Q: The target is a bifunctional nuclease family protein from Methanosarcinales.

Target sequence: MEVKGVYATDNGPFVALVTDEEGYRDFILPIFIDEAQAHFISIALEGRTMPRPLTHDLMVSIINEMGGAVDRVVIDHLDNNVFYARLYIEEYFGEERREVCVDARPSDCIALCIRAGAPIYVSKEVMEKAAVKIGGENTT

Starting antibody Fv, numbered sequentially along each chain: VH: EVQLQQSGAELVKPGASVKLSCKASGYTSNLYTIYWVKQRPGQGPEWIGEILVVFSATKFNEKFKSKATLTVDKSSSTAYIQLSSLTSEDSAVYYCSSNPERGYLYGGFGYWGQGTTLTVSS VL: DVVMTQTPKFLLVSAGDRVTITCKASQSVTYGVAWYQQKPGQSPKLLIYYNSKRHTGVPDRFTGSGYGTDFTFTISAVQAEDLAVYFCQQSNSLSITFGGGTKLEIK

Modelled complex:
């Protein structure tokens, strides 16, 4: 999944995710977030550097200093309009690889993935429940 | 066939506001995006922003966030751009454009309105 | 913001000539590049989207290629009706930006 952008509505902002994957090219996944989360994601997308690290910059730095890296995020569950994400962090001890899985808000995971250059995945369950078609094929 | 019909030319004074319209026809649903583009003579186009009609959701070029307001009336399939605090720098042709129904979310504006000329003069 | 540097700014060619226009992005383009034709007094017309895909009804002589930061638009054999200004356009998560345009004139 790629971030298409942060959009504003009368009911609050959302981050839009898109994919070039077959069957979903005409879809967006809207994830409604609060204004602070929208702000942090927008800063990451702009590529702005701040004089002091923002929260998500600090989180990436802490992970890296502890010998790990943000590996990926999986947005894998939707219940009562709440999206659930799993943040996967990879740790290395010599040649051994260990994986740490942390439950986290999709907004924080997206901000971290943009900063770390890590991929964002979305399960089929979430896409089937929440993806919205924007455009379509004229097959007839 | 999708068609975008824009409102007529406007002559306005500096400091005023103006609201331009773009009526979309030929779409079978609210599942489309209206993009707004500014073009001054001898210059390349500038993207102002976009509105996802189904959500009335907006995204803006940072340069235009304080200048432009985007809205849509879903019942009439008409999108609007309001430009505030007009100066001579706002004199341009304003286009609305839209994605084709054939899944062109990536990159291309397949439908264009005819453009609305805005002249800001004292 | 991604800056799209389009070259050349002007081309004067003969009918049948091959025309090449380039756009260089200041950083990698996420959602592909589109190419537009704008004839005098008209709205832009989409020719190419997603780097190399021709829009419906666009003649085969118009082609696009490229990836990353370097994008090329080619007219294989220019015809008189191709007199226009041509623009590239990129999209990413923040913004959409256009090249400055290439004016194509036919001798």
């Amino acid at each position: 999944m790629e971030v298409k952008g942060v959009y504003a509505t009368d009911n609050g902002p959302f981050v839009a995710l898109v994919t070039d994957e077959e069957g979903y090219r005409d879809f967006i996944l809207p994830i409604f977030i609060d204004e602070a989360q929208a702000h942090f994601i927008s800063i990451a997308l702009e590529g702005r550097t701040m004089p002091r690290p923002l929260t998500h910059d600090l989180m990436v730095s802490i992970i890296n200093e502890m010998g790990g890296a943000v590996d990926r995020v999986v947005i894998d569950h939707l219940d009562n309009n709440v999206f659930y994400a799993r943040l996967y962090i990879e740790e290395y001890f010599g040649e051994e690889r260990r994986e740490v899985c942390v439950d986290a808000r999709p907004s924080d995971c997206i901000a971290l993935c943009i900063r770390a250059g890590a991929p964002i995945y979305v399960s089929k369950e979430v896409m089937e429940k929440a993806a919205v078609k924007i455009g379509g094929e004229n097959t007839t | 066939e999708v068609q975008l019909q824009q409102s007529g030319a406007e002559l306005v004074k500096p400091g005023a506001s103006v609201k331009l319209s773009c009526k979309a026809s030929g779409y079978t649903s609210n599942l489309y995006t209206i993009y707004w583009v500014k073009q001054r003579p001898g210059q390349g186009p500038e993207w102002i922003g976009e509105i996802l009609v189904v959500f009335s959701a907006t995204k803006f070029n940072e340069k235009f966030k304080s200048k432009a307001t985007l809205t849509v009336d879903k019942s009439s399939s008409t999108a609007y751009i309001q430009l505030s605090s007009l100066t001579s720098e706002d004199s341009a042709v304003y286009y609305c454009s839209s994605n084709p129904e054939r899944g062109y979310l990536y990159g291309g504006f397949g439908y264009w309105g005819q453009g609305t000329t805005l002249t800001v003069s004292s | 913001d991604v800056v799209m540097t389009q070259t050349p700014k002007f081309l004067l060619v003969s009918a049948g000539d091959r025309v090449t226009i380039t756009c260089k992005a200041s950083q990698s383009v996420t959602y592909g590049v589109a190419w537009y034709q704008q004839k005098p007094g008209q709205s832009p017309k989409l020719l190419i989207y997603y780097n190399s895909k021709r829009h419906t009804g666009v003649p085969d002589r118009f082609t696009g290629s490229g990836y990353g930061t370097d994008f090329t638009f080619t007219i294989s054999a220019v015809q008189a009706e191709d007199l226009a200004v041509y623009f590239c356009q990129q999209s990413n998560s923040l913004s959409i930006t256009f090249g400055g345009g290439t004016k194509l004139e036919i001798k």

A: All structures and binding outcomes here are computed predictions, not measurements.

Q: What happens with VH Gly103Val and Tyr106Arg, in CDR-H3?

A: VH Gly103 grazes target Asp26, Gly135 and Gly136, while VH Tyr106 lies against target Thr19 and Asp20, hydrogen-bonding to their backbone. The mutant ranks about level with the start, which remains the baseline. The valine finds no stable contact, and the arginine forms a salt bridge with target Asp20, perhaps offsetting the lost hydrogen bonds.

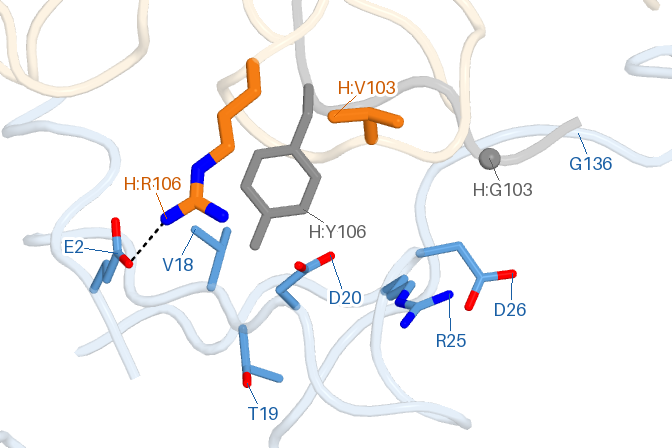
VH Gly103Val and Tyr106Arg near target Thr19, Asp20 and Asp26, with old side chains gray, new ones orange and target residues blue. Each close-up shows one of several predicted models, with close polar atoms joined by dashes; only those that persist from model to model count as bonds in the text.

Q: And VH Ser56Thr with VL Tyr31Phe?

A: VH Ser56, in CDR-H2, brushes target Ala8 and Thr9. VL Tyr31, in CDR-L1, touches target Lys4 and Val18 and hydrogen-bonds to the Val3 and Lys4 backbone. This mutant scores above the start and becomes the baseline. The threonine stays peripheral, the phenylalanine meets target Glu2, Lys4 and Val18, and VH Phe55 gains target Ile134. These strands may suit a ring without a hydroxyl, though neither change is isolated.

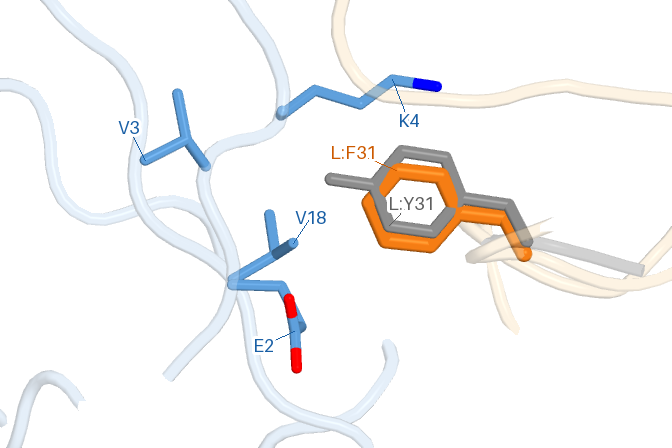
VL Tyr31Phe beside target Glu2, Val3, Lys4 and Val18.

Q: What about VH Glu50Arg with Tyr106His?

A: VH Glu50, in CDR-H2, rests against target Tyr7 and hydrogen-bonds to it; VH Tyr106 touches target Asp20. The predicted effect is strongly negative. The antibody sits differently, with the arginine skimming target Ala8 and Thr9 and the histidine hydrogen-bonding to target Glu46. Reversing the charge beside target Tyr7 plausibly disrupts an anchor, but either change could contribute.

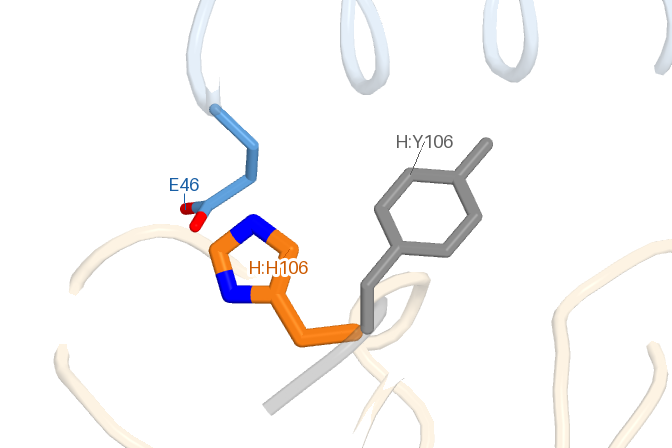
VH Tyr106His near target Glu46, with the earlier binder overlaid on the mutant's pose.

Q: How do VH Leu31Gln and Phe55Asn fare?

A: VH Leu31, in CDR-H1, lightly touches target Lys133 and Ile134. VH Phe55, in CDR-H2, covers target Phe14, Pro30, Val132 and Ile134. The pair ranks far worse, and no reliable pose emerges to show new contacts. Polar amides probably suit this largely hydrophobic surface poorly.

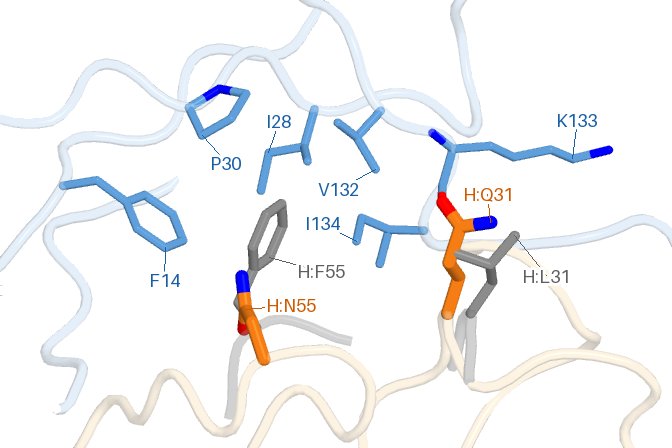
VH Leu31Gln and Phe55Asn, placed in the baseline's pose near target Phe14, Val132 and Ile134.

Q: What does VL Ser93Gln do?

A: This CDR-L3 serine contacts target Val3 and Leu45 and hydrogen-bonds to the Val3 backbone. Predicted binding is essentially unchanged, so serine stays. Glutamine adds contact with target Lys4 but lacks the hydrogen bond, and a few VH contacts disappear. The gains and losses may cancel.

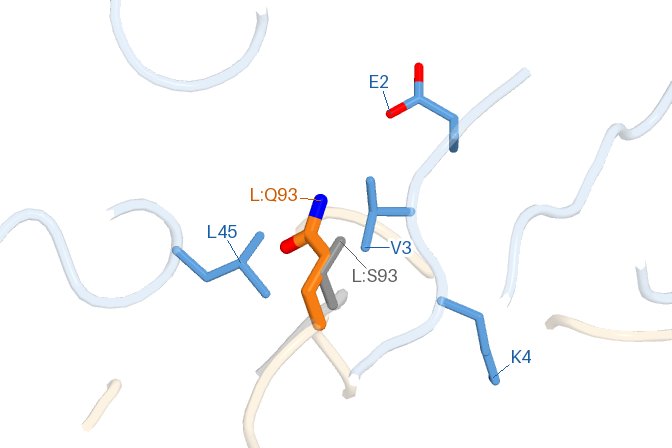
VL Ser93Gln among target Val3, Lys4 and Leu45.

Q: And VH Ala57Ser with Arg102Gly?

A: VH Ala57, in CDR-H2, sits against target Tyr7 and Phe14; VH Arg102, in CDR-H3, forms a salt bridge with target Glu137. The mutant scores about the same, and the baseline stands. In an altered pose, the serine touches target Thr9 and hydrogen-bonds to Asp10, while the glycine grazes target Lys4, Gly5 and Tyr7. The new bonds may compensate for the salt bridge.

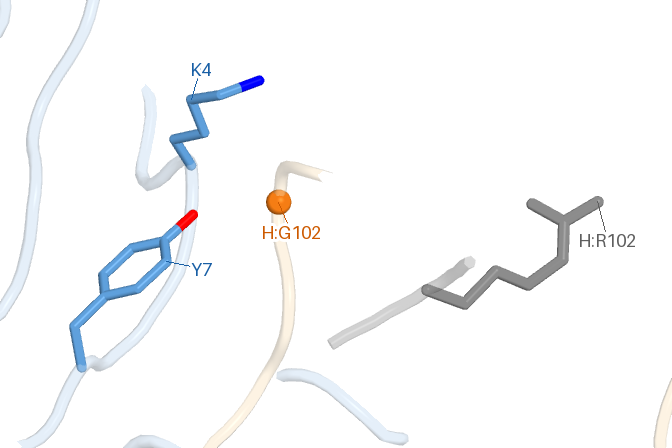
VH Arg102Gly near target Lys4 and Tyr7, with the earlier binder overlaid on the mutant's pose.

Q: What about VH Glu50Ile with VL Leu94Ile?

A: The glutamate hydrogen-bonds to target Tyr7, and the leucine, in CDR-L3, leans on Glu46 in a target helix. This is a far poorer predicted binder, with no dependable placement on the target. Isoleucine's side chain cannot hydrogen-bond, a possible cause, though the altered branching in VL may matter too.

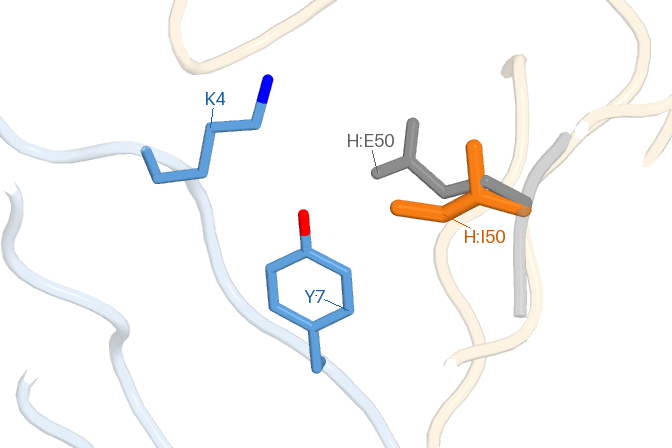
VH Glu50Ile, placed in the baseline's pose near target Lys4 and Tyr7.

Q: How does VH Tyr104Phe fare?

A: This CDR-H3 tyrosine touches target Lys4 and Ile134, and its backbone hydrogen-bonds to target Asp26. The change is predicted to boost binding and joins the baseline. Phenylalanine keeps the packing and adds target Ile28, while VH Tyr27 and Thr28 gain contacts around target Asn138. Losing the hydroxyl probably lets the ring settle between the hydrophobic isoleucines.

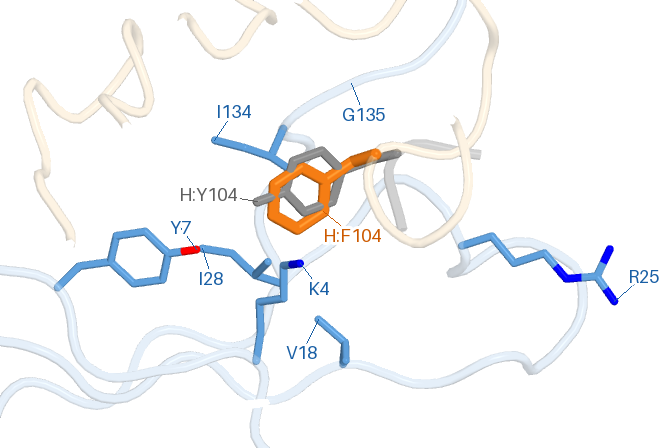
VH Tyr104Phe among target Lys4, Ile28 and Ile134.

Q: What happens with VH Leu31Phe and Leu52Phe?

A: VH Leu31 now lies along target Lys133 to Gly135, its backbone hydrogen-bonded to Asn138. VH Leu52, in CDR-H2, touches target Tyr7. The mutant scores far below the baseline. VH Phe31 packs against target Val132 and Asn138, VH Phe52 leaves target Tyr7 for Ile28 and Ile134, and the recent VH Tyr27 and Thr28 contacts vanish. The rings may be too bulky for the leucines' places.

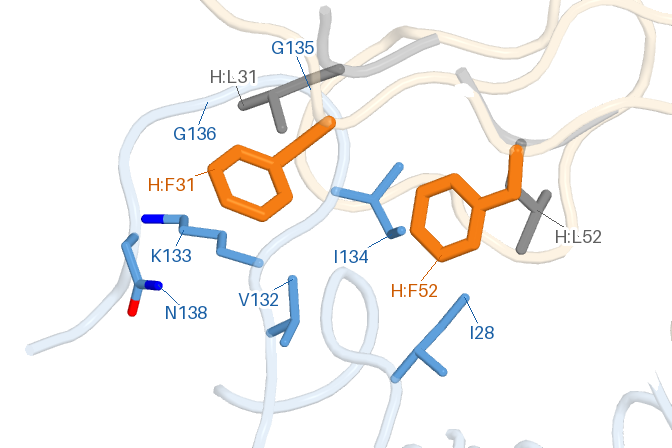
VH Leu31Phe and Leu52Phe near target Ile28, Val132, Ile134 and Asn138.

Q: And VH Ala57Ser with VL Leu94Asn?

A: The alanine contacts target Tyr7 and Phe14, and the leucine target Glu46. Together the changes rank far worse. The pose shifts, the serine again finds target Thr9 and Asp10, and the asparagine has no lasting partner. Since the serine is tolerated alongside VH Arg102Gly, losing the leucine's packing is the likelier cause, although the backgrounds differ.

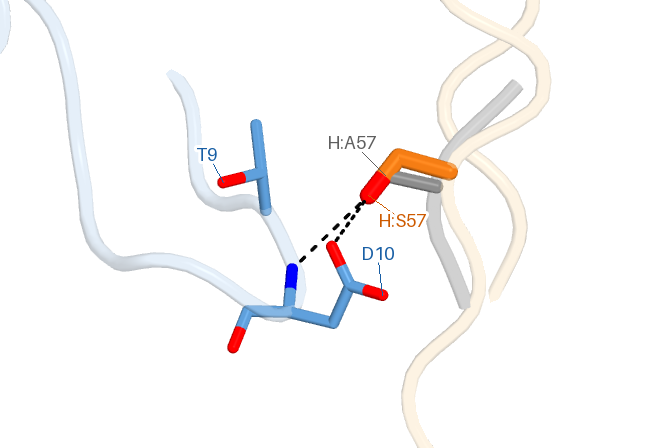
VH Ala57Ser near target Thr9 and Asp10, with the earlier binder overlaid on the mutant's pose.

Q: What does VH Glu50Ser do alone?

A: It replaces the carboxylate that hydrogen-bonds to target Tyr7, and is predicted to diminish binding sharply. The antibody repositions, leaving the serine without a stable contact. Serine is polar but probably too short, suggesting that the site needs both reach and a hydrogen-bond acceptor.

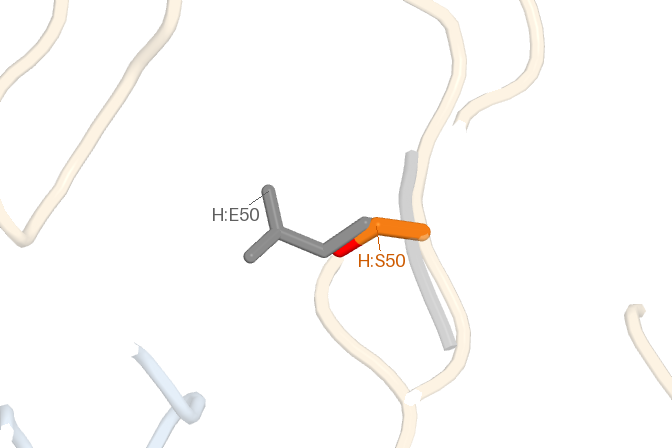
VH Glu50Ser, with the earlier binder overlaid on the mutant's pose and no target residue close enough to draw.

Q: What about VH Gly103Ser?

A: The glycine only skims target Asp26. The predicted effect is neutral, so glycine remains. Serine skims the same residue, and although VH Ser29 loses its hydrogen bonds to target Asn138, this peripheral position seems tolerant.

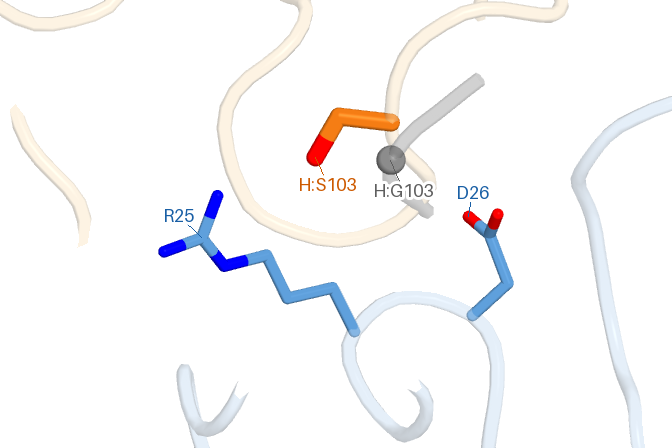
VH Gly103Ser beside target Arg25 and Asp26.

Q: How do VH Val53Pro and VL Phe31Tyr fare?

A: The CDR-H2 valine has no consistent target contact; the phenylalanine touches target Glu2, Lys4 and Val18. The mutant ranks worse. Tyrosine trades that packing for a hydrogen bond to the target's Val3 backbone, and CDR-H1 contacts rearrange. This fits a preference for phenylalanine, but proline could also distort its own loop.

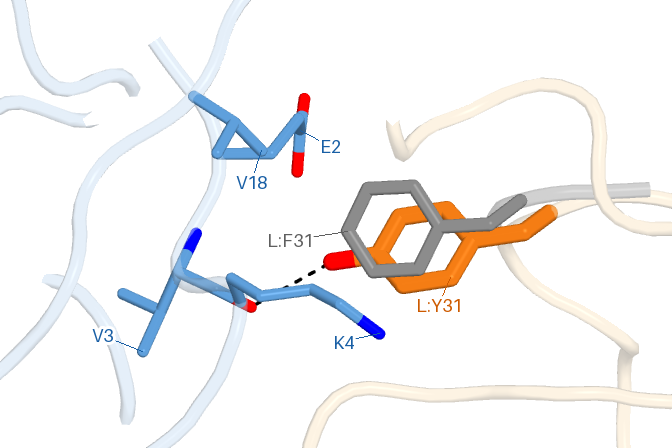
VL Phe31Tyr beside target Glu2, Val3, Lys4 and Val18.

Q: And VH Lys59Tyr?

A: This CDR-H2 lysine lies across target Gly5 and Tyr7 and hydrogen-bonds to the Lys4 backbone. The mutant is a much poorer predicted binder. It docks differently, with the tyrosine against target Asp10. A rigid ring presumably cannot reproduce lysine's flexible reach to the strand.

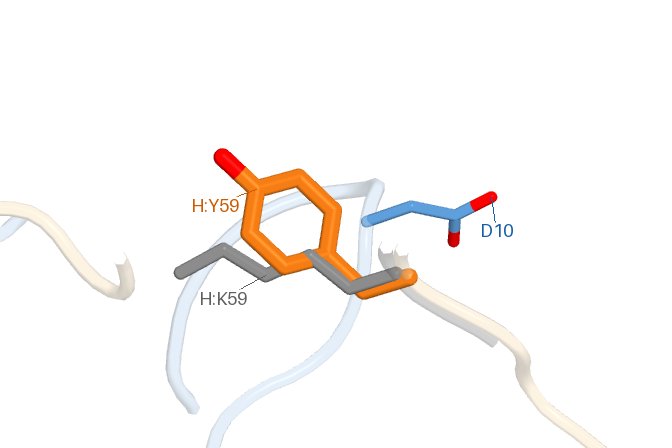
VH Lys59Tyr near target Asp10, with the earlier binder overlaid on the mutant's pose.

Q: What happens with VH Phe55Leu and Asn99Thr?

A: The phenylalanine covers target Phe14, Ile28, Pro30, Val132 and Ile134, while the CDR-H3 asparagine has no regular target partner. The pair ranks better and becomes the baseline. Leucine retains all those contacts except target Pro30, the threonine remains unengaged, and VH Glu101 reaches target Gly136 and Glu137, despite the latter's like charge. A smaller hydrophobe may fit better, or the threonine may reshape CDR-H3; the contacts don't settle which.

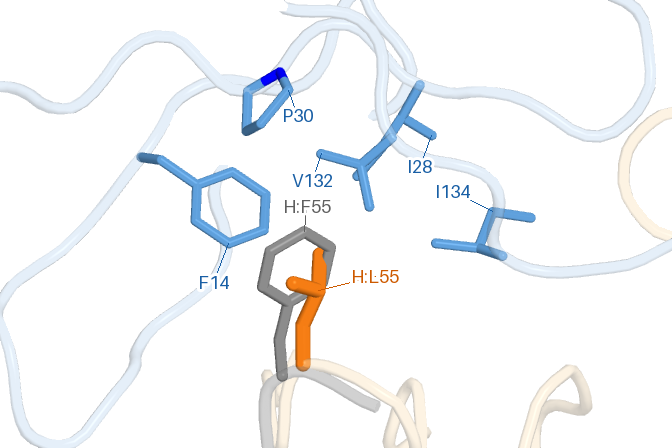
VH Phe55Leu among target Phe14, Ile28, Pro30, Val132 and Ile134.

Q: What does VH Leu31Tyr do?

A: The leucine runs along target Lys133 to Gly135, with a backbone hydrogen bond to Asn138. This mutant scores far below the baseline. Tyrosine instead contacts target Lys4, Tyr7 and Ile134, while VH Thr28 and Glu101 lose hydrogen bonds to the target's C-terminal loop. As with phenylalanine here, a large ring appears to unsettle the grip on that loop.

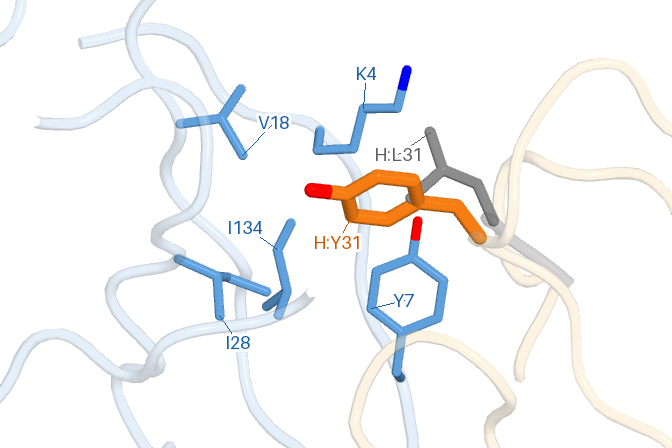
VH Leu31Tyr near target Lys4, Tyr7 and Ile134, with the earlier binder overlaid on the mutant's pose.

Q: Which design ranks best overall?

A: The one carrying VH Phe55Leu, Ser56Thr, Asn99Thr and Tyr104Phe with VL Tyr31Phe. It ranks far better than the start, with a confidently predicted interface.

Its sequence: VH: EVQLQQSGAELVKPGASVKLSCKASGYTSNLYTIYWVKQRPGQGPEWIGEILVVLTATKFNEKFKSKATLTVDKSSSTAYIQLSSLTSEDSAVYYCSSTPERGFLYGGFGYWGQGTTLTVSS VL: DVVMTQTPKFLLVSAGDRVTITCKASQSVTFGVAWYQQKPGQSPKLLIYYNSKRHTGVPDRFTGSGYGTDFTFTISAVQAEDLAVYFCQQSNSLSITFGGGTKLEIK

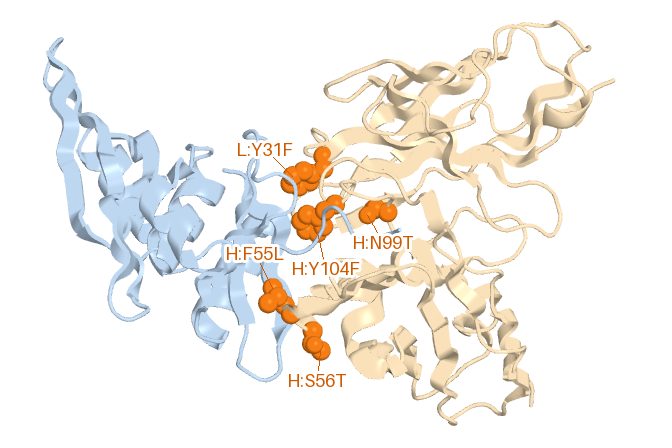
The final complex, with the target pale blue, the binder pale orange and side chains that differ from the start as orange spheres.

Q: What does this target want from a binder?

A: Along the target strand from Lys4 to Ala8, the predictions favor long hydrogen-bonding side chains, VH Glu50 and Lys59, alongside backbone pairing by VH Thr58. They favor nonpolar side chains nearby: VH Leu55 and Phe104 around target Ile28 and Ile134, and VL Phe31 against target Lys4 and Val18. Of those three, only VH Phe104 shows its benefit in isolation. Leucine appears to suit VH position 31, on the target's C-terminal loop, and probably VL position 94, on the helix.

VH position 103 and VL position 93 tolerate the changes tried, without gain. The predictions argue against replacing VH Glu50 or Lys59 and against aromatic rings at VH position 31. Less certainly, because the evidence comes from paired changes, they disfavor extra bulk at VH position 52 and polar amides at VH position 55 or VL position 94.